Scientist: The target is eukaryotic translation initiation factor 2D from Schizaphis graminum, possibly just one domain of it: MHRTEISVLNTDTKKNLKKKINNIEMTVNNRSGNKKVTLVNNLELYGVDVLKFSKECQHGVAASTTINDIPNAQNRQVQIQGSQVPFVYKLLTDQYKIPAKFIRGHETYIKKQKK

The starting nanobody is: QVQLQESGGGLVMTGGSLRLSCAVSGRTDSLYTVAWFRQAPGKEREFVSGMILIDDITYSADSVKDRFTISRDKTKNTVYLQMNSLKPEDTAVYYCAASTLILPPARATVSLFNYWGQGTQVTVSS

How does it sit?

Colleague: Numbering sequentially along each chain, CDR3 covers the target's helical L45, Y46 and Y96 and loop residues G47, K97 to P99 and F102. CDR2 meets target I21 and F102, while CDR1 reaches target L45. Every structure here, and every rise, fall or tie in binding, is a computational estimate rather than a measurement.

Scientist: Take Y32F with R107H. In CDR1, Y32 rests on target L45. In CDR3, R107 hydrogen-bonds to the target's Y46 backbone and touches its Y96 and I98.

Colleague: Computed binding goes down. The pose shifts, F32 moves to target L17 and I21, and H107 keeps only target Y96. Despite a new salt bridge from binder D55 to target K101, the lost hydrogen bond may be costly, though either edit could be responsible.

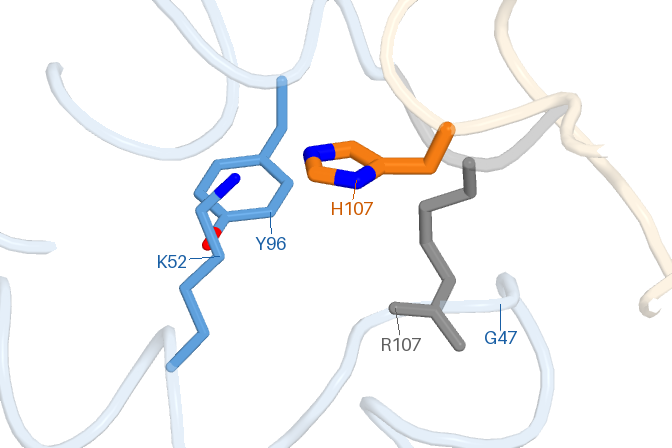
R107H near target G47, K52 and Y96, with the old binder overlaid on the new pose, the old side chain gray, the new orange and target residues blue. Here and below, any dashes link polar atoms that lie close in one sampled model; the text counts only contacts that most of the models share.

Scientist: What about D55N with L101I? CDR2's D55 grazes target I21, and CDR3's L101 lies against target L45 and G47.

Colleague: Computed binding drops sharply, leaving no reliable pose. Removing a charge or branching the side chain nearer the backbone might each matter.

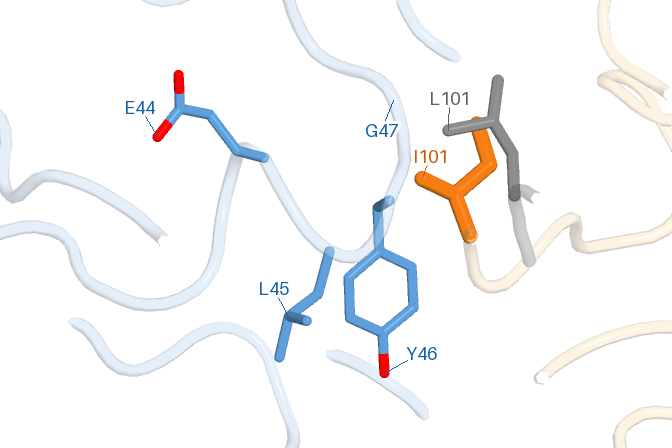
L101I beside target E44, L45, Y46 and G47.

Scientist: And P104F? That CDR3 proline touches target P99 and F102.

Colleague: Computed binding goes up by a large margin, making this the running best. F104 keeps both partners and adds target Y46 and I98, so its ring probably fills a hydrophobic patch that proline only partly covers. The pose shifts too, and binder D55 forms a salt bridge with target K101.

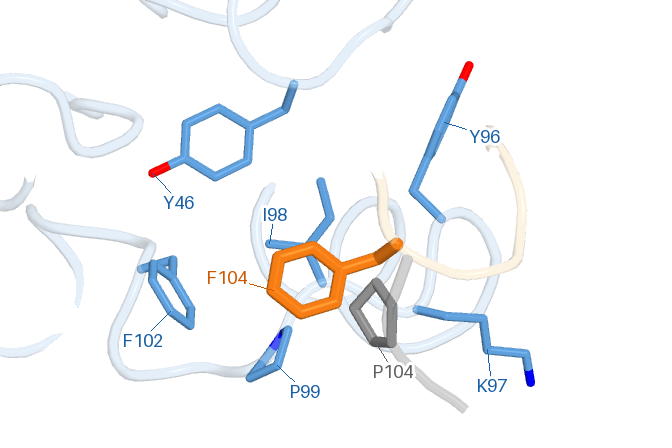
P104F among target Y46, I98, P99 and F102.

Scientist: On that design, what do L101P and L112F do? In CDR3, L101 contacts target L45, and L112 contacts target G47.

Colleague: They send computed binding far down, with no dependable pose. Proline may distort the loop, or phenylalanine may crowd the target's backbone.

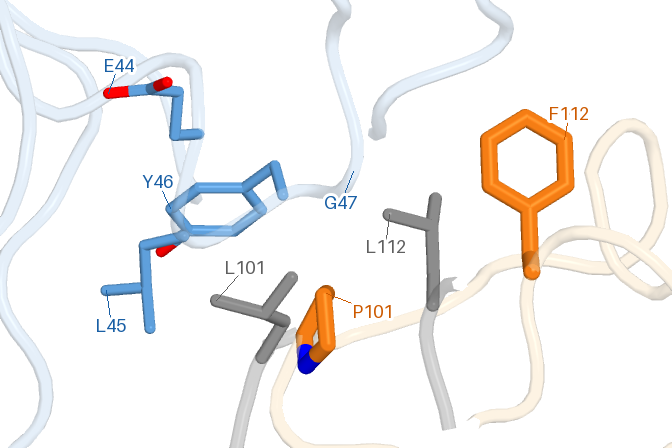
L101P and L112F near target E44 to G47.

Scientist: Suppose we pair L101A with I102T. Beside L101 on target L45, binder I102 touches target L45 and Y46 and makes a backbone-to-backbone hydrogen bond with that L45.

Colleague: Computed binding falls steeply, and the placement becomes uncertain. Stripping hydrophobic surface from both neighbors may leave the end of that target helix poorly covered.

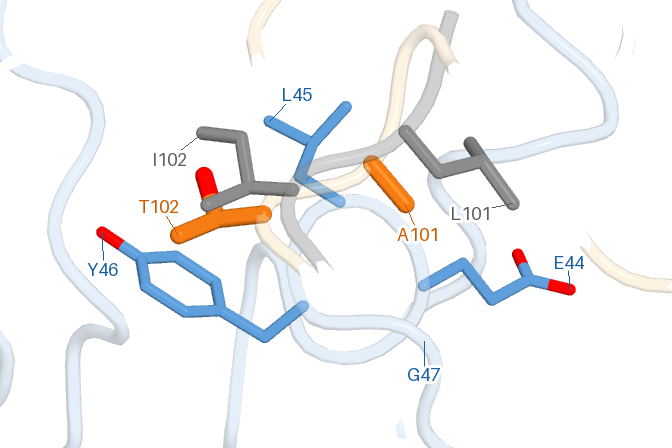
L101A and I102T beside target E44 to G47.

Scientist: How about I54V? In CDR2, I54 leans on target K19 and F102.

Colleague: Computed binding holds about level, so the edit isn't kept. V54 meets target I21 in a shifted pose, suggesting that a smaller hydrophobic residue serves about equally well.

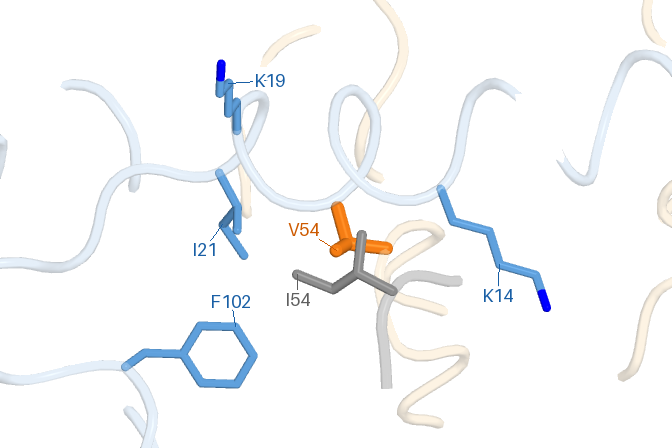
I54V near target K19, I21 and F102.

Scientist: Consider Y32W and F104W. Binder Y32 touches target K19 and L45, while F104 covers target Y46, I98, P99 and F102.

Colleague: The result is a large fall in computed binding. W32 meets target K18, N22 and L45. W104 gains a hydrogen bond to the target's K97 backbone but leaves target F102, and binder D55 loses its salt bridge. Either bulky ring could be forcing the accompanying change of pose.

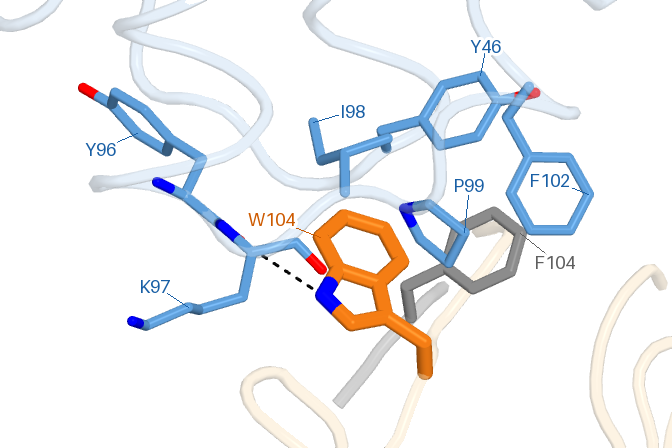
F104W among target Y46, K97, I98, P99 and F102.

Scientist: What if F104G removes the ring from that same patch?

Colleague: Down goes computed binding. G104 makes no lasting contact, the pose moves, and binder R107 loses its hydrogen bond, which in the running best goes to the target's G47 backbone. The ring seems to help seat the whole loop.

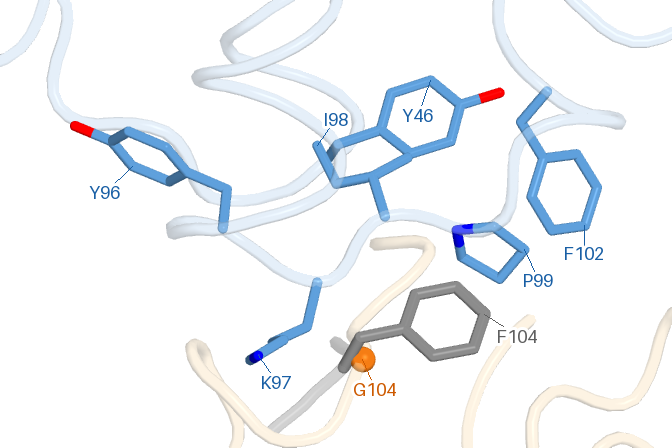
F104G near target Y46, I98, P99 and F102.

Scientist: Then L53Y with L101V? CDR2's L53 has no consistent partner, and L101 sits on target L45.

Colleague: Computed binding declines. Y53 only brushes target S7. V101 touches target L45 and G47, but binder R107 and L112 stop resting on that glycine. Valine may disturb the loop's fit, although the tyrosine could contribute.

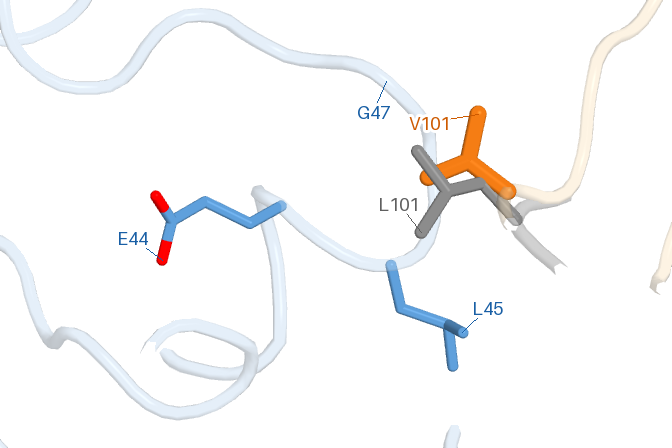
L101V beside target E44, L45 and G47.

Scientist: What happens with I54V and R107Q together? I54 contacts target K19 and F102. R107 touches target G47 and Y96 and hydrogen-bonds to the glycine's backbone.

Colleague: Computed binding goes up, and both edits enter the running best. V54 touches target I6, while Q107 stays on target G47 and hydrogen-bonds to the target's Y96 backbone. Since I54V alone changes little, glutamine probably drives the gain. A shorter, neutral donor may suit a site beside target K97 better than a positive one.

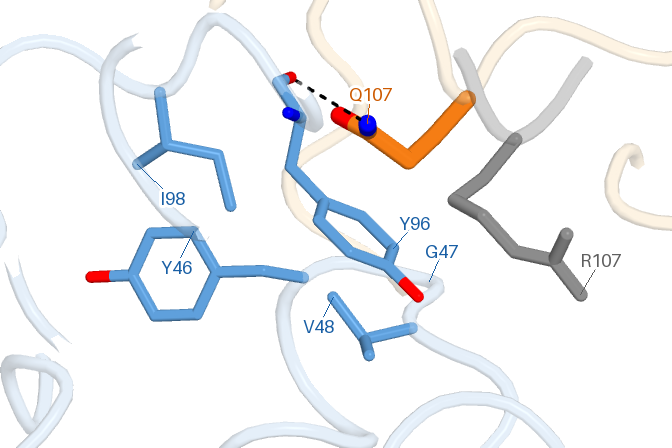
R107Q near target Y46, G47, Y96 and I98.

Scientist: From there, consider L103T and L112K. CDR3's L103 skims target Y46 and G47, and L112 rests on that G47.

Colleague: This candidate lowers computed binding. T103 has no persistent contact, while K112 still reaches target G47. The contacts explain little, though both edits trade hydrophobic surface for polar groups.

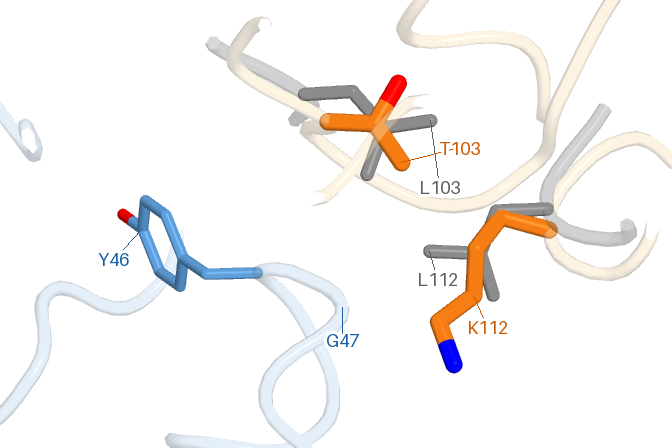
L103T and L112K near target Y46 and G47.

Scientist: And I102A with A106P? I102 touches target I21 and Y46 and has its backbone bond to target L45. CDR3's A106 sits against target Y96.

Colleague: Computed binding rises, so this becomes the running best. A102 keeps the backbone bond and target Y46, P106 spans target Y96 and K97, and binder Y32 gains a hydrogen bond to the target's K20 backbone. Proline may stiffen the loop while alanine makes room, but their effects can't be separated.

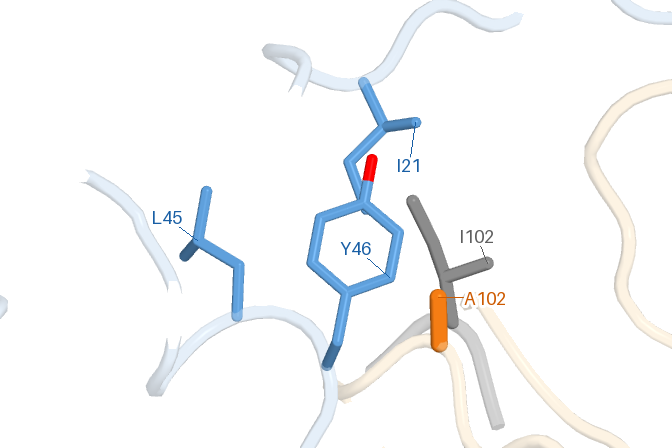
I102A beside target I21, L45 and Y46.

Scientist: What of G26A and T28W in CDR1? G26 has no regular contact, and T28 just reaches target K19.

Colleague: Computed binding is essentially unchanged, and neither is kept. A26 makes no lasting contact and W28 merely grazes the same lysine, so both apparently lie outside the main interface.

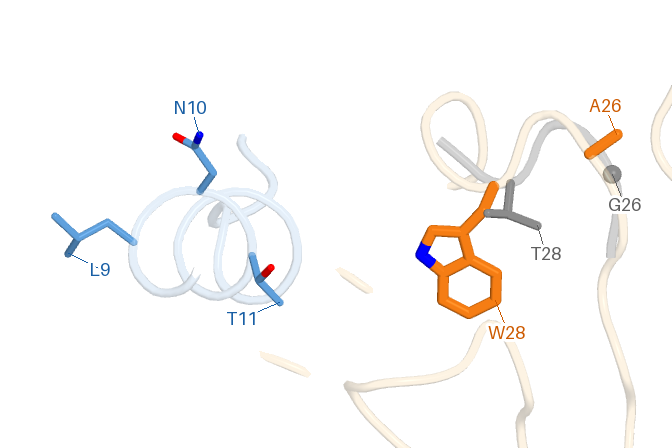
G26A and T28W with target L9, N10 and T11.

Scientist: How do S30N and L103G fare? CDR1's S30 brushes target K19, and L103 lightly touches target Y46 and G47.

Colleague: Computed binding plunges, with no trustworthy pose. Such light contacts don't explain it. L103 may support the loop's shape, which glycine would loosen, but S30N could also matter.

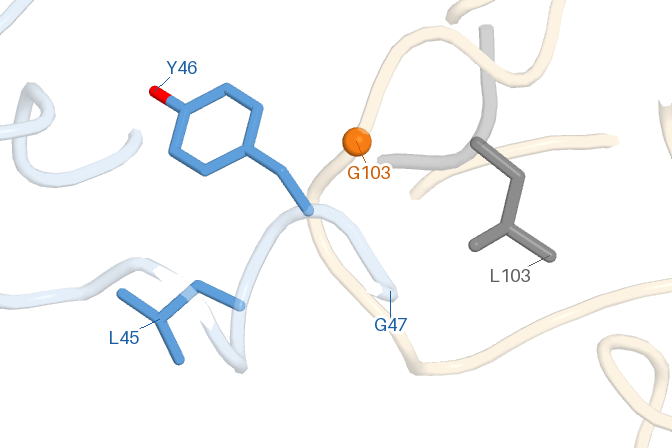
L103G overlaid on the earlier design's pose, near target L45, Y46 and G47.

Scientist: And P106D, replacing the proline against target Y96 and K97?

Colleague: That takes computed binding far down, and no convincing pose emerges. Despite the nearby lysine, aspartate probably pays too much for burying its charge against the tyrosine. Alanine and proline, both accommodated here, are small and nonpolar.

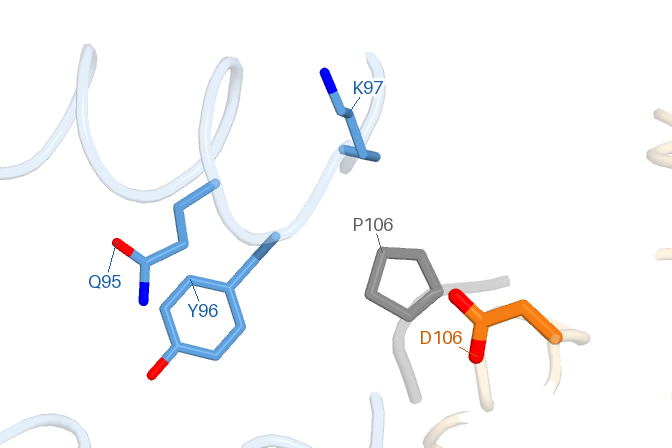
P106D overlaid on the earlier design's pose, near target Q95, Y96 and K97.

Scientist: Which design comes out best overall?

Colleague: The one carrying I54V, I102A, P104F, A106P and R107Q. Its computed binding is far above the start's, and its interface is confidently predicted: QVQLQESGGGLVMTGGSLRLSCAVSGRTDSLYTVAWFRQAPGKEREFVSGMILVDDITYSADSVKDRFTISRDKTKNTVYLQMNSLKPEDTAVYYCAASTLALFPPQATVSLFNYWGQGTQVTVSS

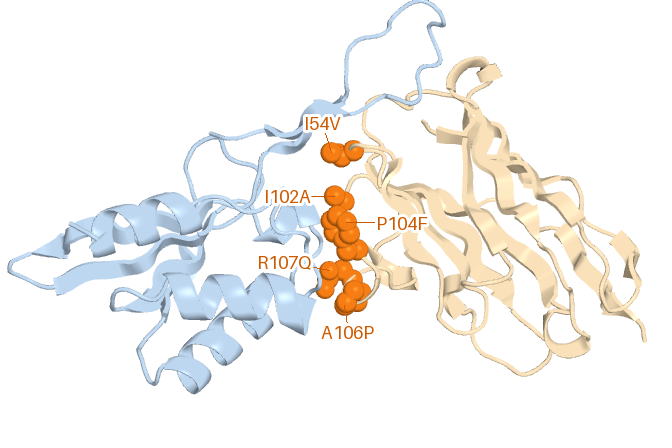
The final complex, with the target pale blue, the binder pale orange and side chains that differ from the start as orange spheres.

Scientist: So what does this target want from a binder?

Colleague: The predictions favor an interface centered on CDR3, with phenylalanine at binder position 104 covering target Y46, I98, P99 and F102. They favor a small nonpolar residue at 106 against target Y96 and K97, and glutamine at 107 bonding to the target's Y96 backbone. Alanine suffices at 102, where the backbone bonds to target L45.

Around that core, the favored design holds the target's K19 to I21 strand through CDR1 backbone bonds and binder Y32. Its hydrophobic V54 and I57 meet target F102, and its D55 pairs with target K101.

The predictions argue against glycine at 104 and aspartate at 106. They also favor keeping binder Y32, L101, L103 and L112 and avoiding tryptophan at 104, though that evidence comes only from paired edits.